User: My target is a transcriptional regulator of the Spx/MgsR family: MRIYYYPACGTCKKALKWLDENKIGYEKRHIVEANLTVKEVEDIYKKSGLPIQKMFNTSGRVYKELNLKEKLKDMTEKEKLELLASDGMLLKRPILVNRTFALIGFKEDEYREKLL

My starting nanobody is: QVQLVESGGGVVQPGRSLRLSCAASGFTISGKYMGWYRQAPGKQRELVASILVVLDITNYADSVKGRFTISRDNSKNTMYLQMNSLKPEDTAVYYCAKTPSYANPDLVAYWGQGTQVTVSS

A model of the two together, with the target as the first chain:
Amino acid sequence: MRIYYYPACGTCKKALKWLDENKIGYEKRHIVEANLTVKEVEDIYKKSGLPIQKMFNTSGRVYKELNLKEKLKDMTEKEKLELLASDGMLLKRPILVNRTFALIGFKEDEYREKLL
Amino acid sequence: QVQLVESGGGVVQPGRSLRLSCAASGFTISGKYMGWYRQAPGKQRELVASILVVLDITNYADSVKGRFTISRDNSKNTMYLQMNSLKPEDTAVYYCAKTPSYANPDLVAYWGQGTQVTVSS
């Protein structure tokens, strides 16, 4: 079980606390320092079952500074995956992933359903 | 294995041009944020130019704006730095880098070995 996190992220702190309280083993990786490849981002995306738009940290500074709300409209899915891989600050966090599934963000009900 | 190999450095007179190349292997540059850095003697390494490859969004240090151009050829997995109107203060070792974040250019994942650029009369 691996979790990609950002240290200053409150949602990430909640997820880590929940995993610890429920005695779930995990390896944590800093989401920016992980420098995920396009293939790794694509694997997470496919395992999430979510629309690709849900992979983006839309409240983040990089998302806003690059005006991605407008630019994404003209991008292919491949280009969106490349963009997500180019800067870990663009990825919505935390990301909890294993061999079979990926959970994007933190919702306690989703964690309970997949882990308990 | 990630490798970055710089080339194209040399000794030139002020006002001349050089073109640096950075051949990447072990990853595709199209899904990355890439940069050129330089380190002059006795100075700290500084960002010169960067590119968010998928969107072709570039940024430049003020000292090189209008003279340097970063570009890439995705089919060759290669990044370039075109350096025009070179000045003695551009003398440095130039490094290609793969960085994991647009917002944090000082956080570099991989460095090349560097190529020397010397501008002198």

How does it sit?

Model: Numbering each chain sequentially, CDR1 hydrogen-bonds to target residues including N35 and the helix positions E82 and S86. CDR2 rests against target M75, E79, E82 and L83, while CDR3 reaches target V32, N35, L66 and D87. All structures and binding effects here are computed and would need experimental confirmation.

User: Binder S30 in CDR1 hydrogen-bonds to target E82, while Y102 in CDR3 touches target L66 and bonds through its backbone to D87. Is S30R with Y102V likely to harm binding?

Model: No, it is predicted to be neutral, so the start remains the baseline. R30 forms salt bridges with target E79 and E82, and V102 shifts to target V62, keeping the backbone bond. The effects may be small or may cancel.

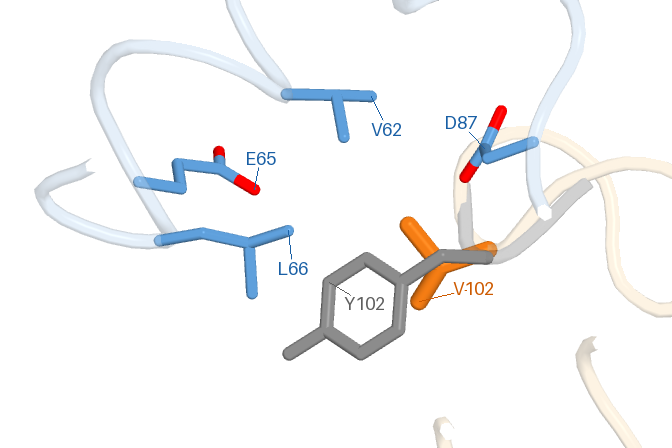
Y102V near target V62, L66 and D87, with the old side chain gray, the new orange and the target blue. Here and below, any dashes link polar atoms that lie close in one sampled model; only those that persist from model to model count as bonds in the text.

User: Binder K32 in CDR1 hydrogen-bonds to target N35 and the backbones of L36 and A85. Briefly, K32A and binding?

Model: It greatly improves predicted binding and joins the baseline. The backbones of binder G31 and A32 gain bonds to target S86, binder K98 bonds to target N35, and binder Y102 reaches target V62. Removing the long lysine probably lets the loops settle closer.

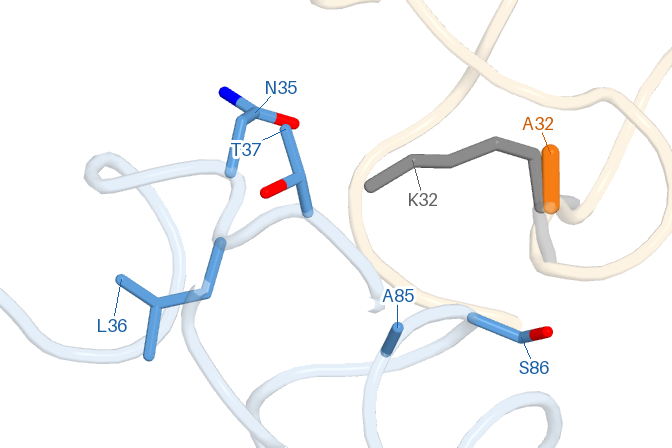
K32A near target N35, L36, A85 and S86.

User: Binder V54 in CDR2 lies against target E79, E82 and L83, and S101 in CDR3 bonds to target D87. Does V54N with S101Y make it stick better?

Model: No, predicted binding is much worse, with no reliable placement. Asparagine may weaken nonpolar packing, or tyrosine may crowd the interface.

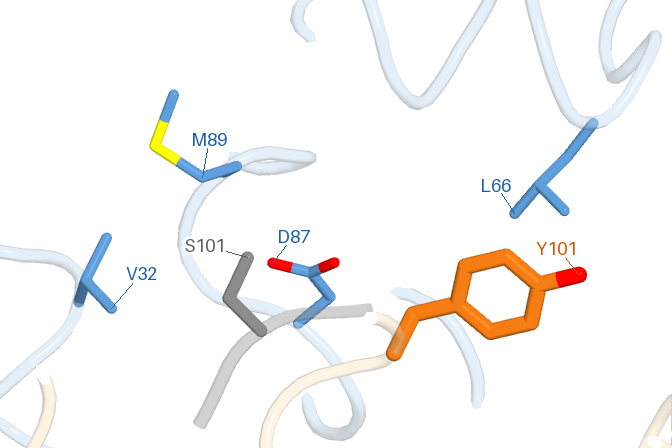
S101Y overlaid on the baseline pose, near target V32, D87 and M89.

User: Binder I57 in CDR2 grazes target L66, and Y102 contacts target V62, L66 and D87. What's the verdict on I57L with Y102R?

Model: Indifferent: no real predicted change, so the baseline stays. Those contacts persist, and R102 adds a salt bridge to target E65. Two CDR1 bonds to target S86 disappear, perhaps offsetting it.

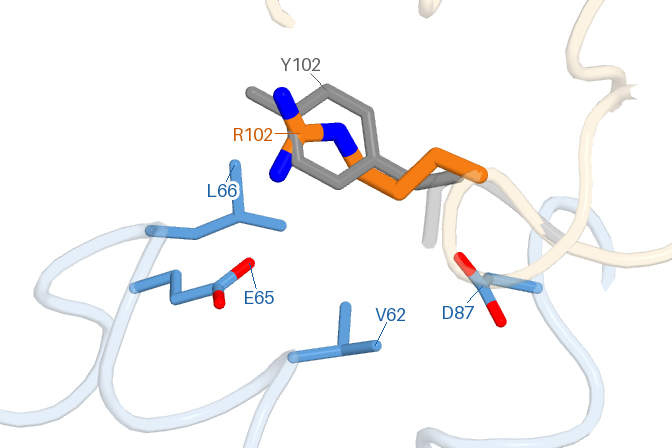
Y102R near target V62, E65 and L66.

User: Binder S30 bonds to target E82, and neighboring G31 bonds through its backbone to target S86. Does S30F with G31L lose or gain affinity?

Model: It loses much of its predicted affinity, and no dependable pose emerges. Added bulk may block CDR1's close approach, though either edit could be responsible.

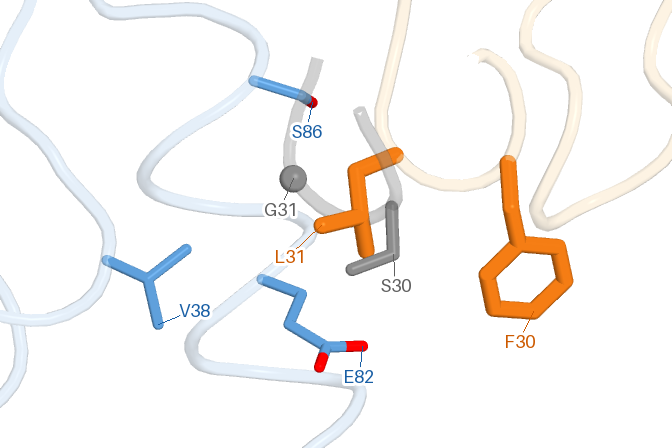
S30F and G31L near target V38, E82 and S86.

User: Binder L55 in CDR2 nestles among target K71, M75 and L83. Is L55F likely to be harmful?

Model: Yes, the predicted harm is large. F55 keeps those contacts and adds target L68, but binder V54 loses target E82. The larger ring may displace the loop.

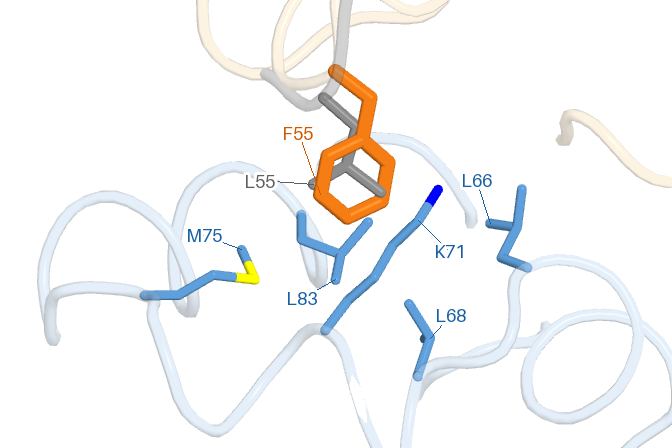
L55F near target L68, K71, M75 and L83.

User: Binder A32's backbone bonds to target S86, and S101 bonds to target D87. Briefly, A32Q with S101F?

Model: It severely impairs predicted binding and leaves the pose uncertain. Both edits enlarge small residues, so crowding at either site is plausible.

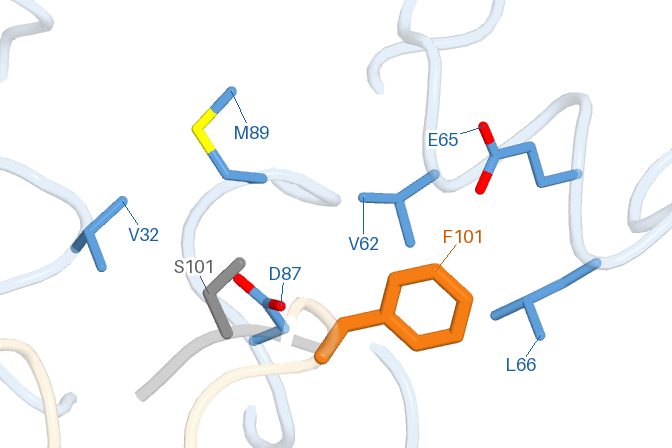
S101F near target V32, D87 and M89.

User: Binder S30 bonds to target E82, and Y102 leans on target V62 and L66. Does S30D with Y102W tighten binding?

Model: No, predicted binding is worse. W102 adds contact with target E65, but D30 puts a negative charge beside target E82. Repulsion is a reasonable suspect, although the tryptophan could contribute.

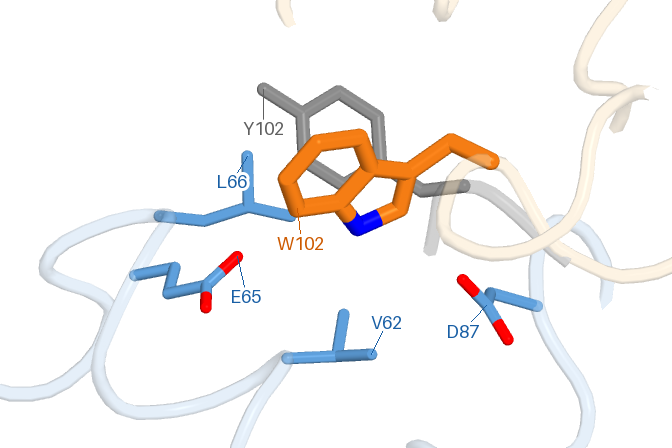
Y102W near target V62, E65 and L66.

User: What's the verdict on L55N, replacing the leucine against target K71, M75 and L83?

Model: Unfavorable: far weaker predicted binding, without a trustworthy pose. A polar amide probably suits this greasy patch poorly.

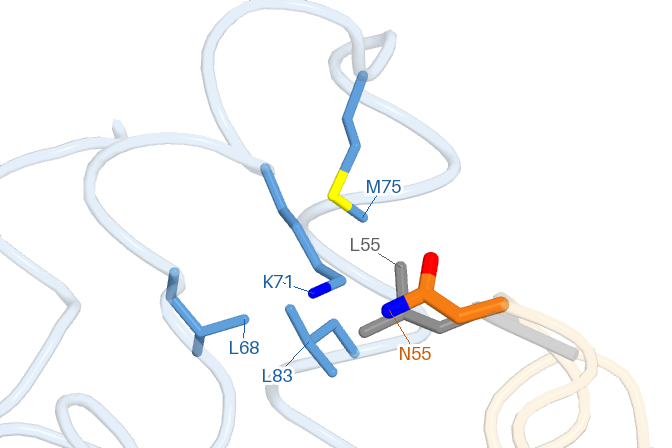
L55N overlaid on the baseline pose, near target K71, M75 and L83.

User: Does L55W, at that same patch, lose or gain affinity?

Model: Predicted affinity falls sharply, and the binder finds no convincing position. Tryptophan is hydrophobic but, like phenylalanine, probably too bulky.

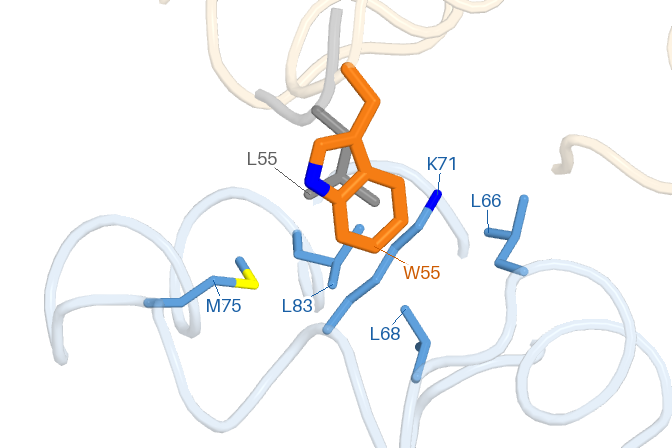
L55W near target L68, K71, M75 and L83.

User: Is shortening that leucine with L55V likely to be harmful?

Model: Yes, predicted binding weakens, though less than with the other replacements. V55 retains only target M75, while binder I57 gains contact with target L66. Valine seems too short to fill the space.

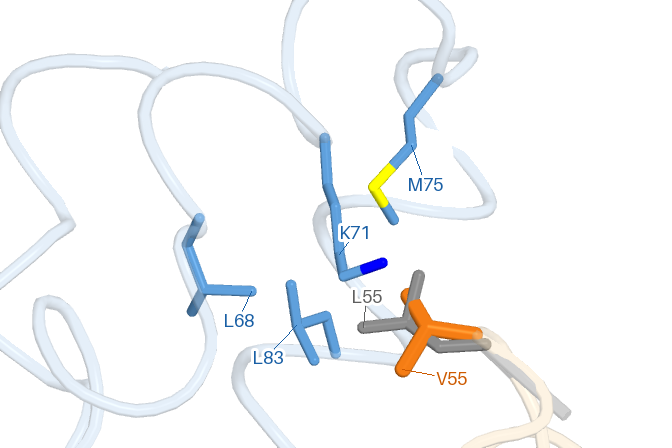
L55V near target K71, M75 and L83.

User: Binder P100 in CDR3 touches target V32 and shares a backbone hydrogen bond with target G88. Briefly, P100L and binding?

Model: It improves predicted binding and enters the baseline. L100 rests on target N35, which also gains a bond from binder Y110, although binder G31 loses its bond to the backbone of target S86. Replacing rigid proline may let CDR3 fit better.

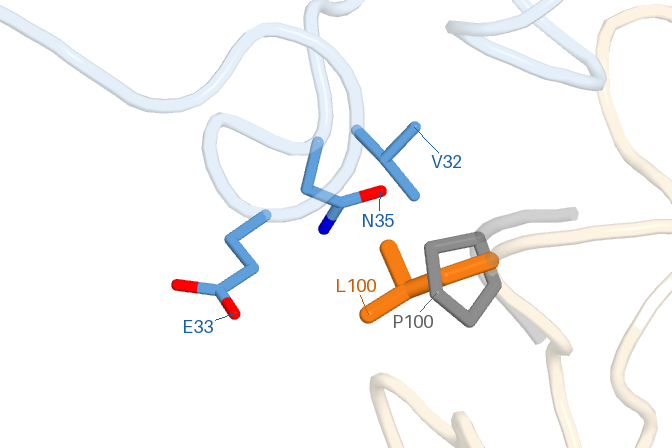
P100L near target V32, E33 and N35.

User: In this baseline's CDR3, T99 only brushes target S86, and S101 skims target V32, D87 and M89. Does T99I with S101T make it stick better?

Model: Yes, predicted binding improves, and both edits carry forward. I99 still hardly meets target S86, while T101 presses against target V32 and bonds to D87. Binder G31 regains its lost bond. Threonine's methyl and hydroxyl may suit this mixed surface, but neither edit is tested alone.

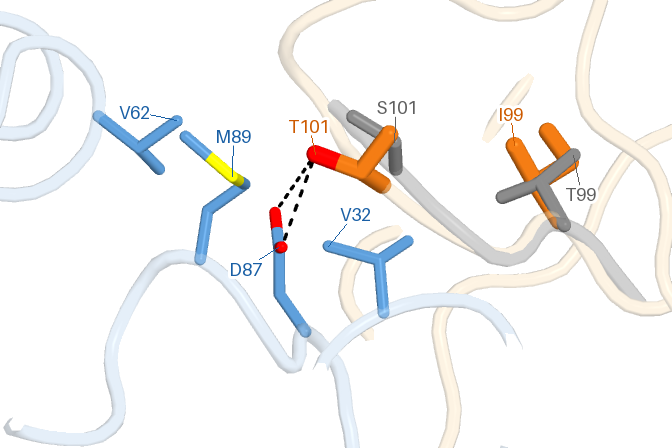
T99I and S101T near target V32, D87 and M89.

User: Binder Y102 still contacts target V62, L66 and D87. What's the verdict on Y102R alone?

Model: Indifferent: no real predicted change, so tyrosine stays. Arginine keeps those contacts, its long stem probably substituting for the ring. Binder L52 gains target L66, while two CDR1 bonds to target S86 are lost.

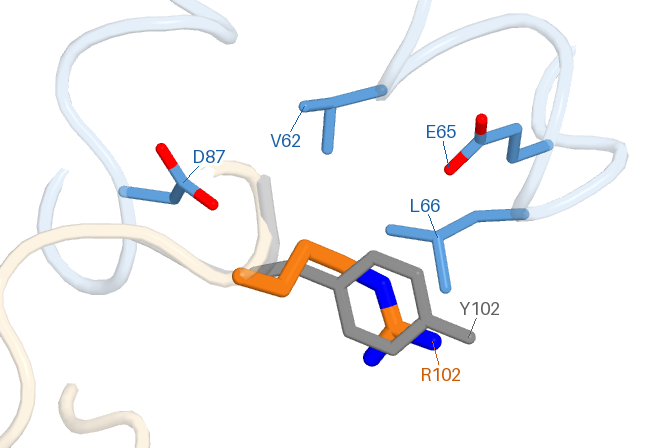
Y102R near target V62, L66 and D87.

User: Y102F edits that same tyrosine, and N104D edits a CDR3 residue with no steady target contact. Does the pair lose or gain affinity?

Model: Neither, by prediction, so the baseline holds. F102 preserves the contacts and D104 still has no steady partner, suggesting that the tyrosine hydroxyl is dispensable.

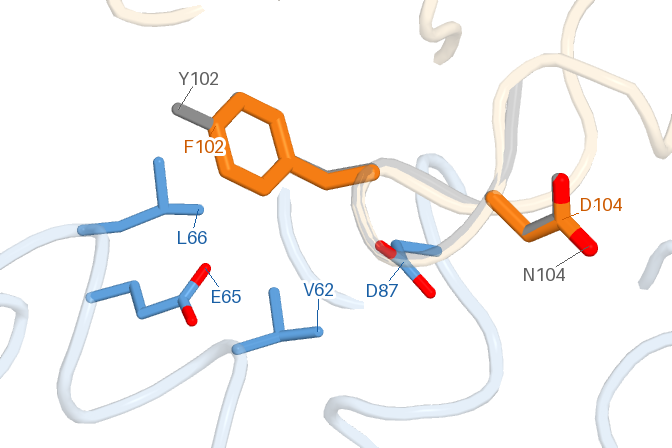
Y102F and N104D, with target V62, L66 and D87.

User: Binder V54 lies against target E79, E82 and L83, and T101 meets target V32 and D87. Is V54F with T101S likely to be harmful?

Model: Yes, this mutant is predicted to bind far more weakly. F54 touches target M75 and E79, S101 keeps only target D87, and binder S30 and G31 lose their hydrogen bonds. The ring may pry CDR1 off the helix, though the serine could share the blame.

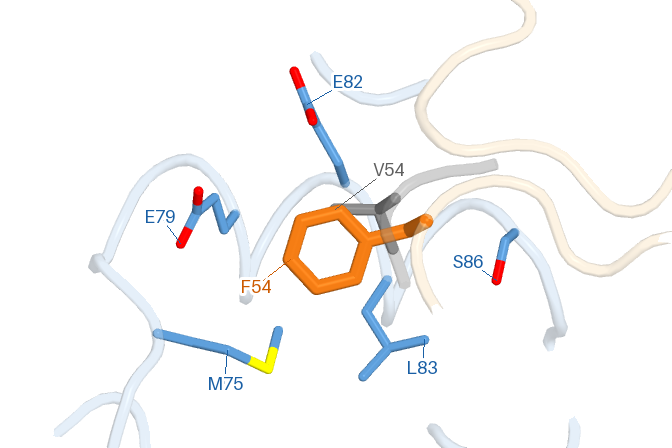
V54F near target M75, E79, E82 and L83.

User: Which design comes out best?

Model: The one carrying K32A, T99I, P100L and S101T, predicted to bind far better than the start, with a confidently modelled interface: QVQLVESGGGVVQPGRSLRLSCAASGFTISGAYMGWYRQAPGKQRELVASILVVLDITNYADSVKGRFTISRDNSKNTMYLQMNSLKPEDTAVYYCAKILTYANPDLVAYWGQGTQVTVSS

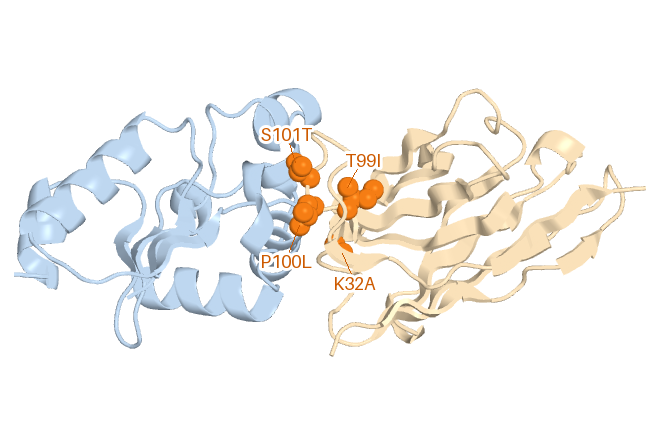
The final complex, with the target pale blue, the binder pale orange and the edited side chains as orange spheres.

User: What does this target want from a binder?

Model: The predictions favor a compact CDR1, with serine at 30 bonding to target E82, and glycine and alanine at 31 and 32 bringing their backbones to target S86. In CDR2, they favor modest aliphatic side chains: valine at 54 against target E79, E82 and L83, and especially leucine at 55 against target K71, M75 and L83.

In CDR3, they favor leucine at 100 beside target V32 and N35, and threonine at 101, introduced alongside isoleucine at 99, bridging target V32 and D87. Binder position 102 tolerates several side chains that cover target V62 and keep the backbone bond to D87.

They argue against lysine at binder position 32 and aromatic, polar or shorter replacements at 55. Less certainly, since the edits come in pairs, they disfavor bulk at 31, aromatics at 54 or 101, asparagine at 54, and a negative charge facing target E82.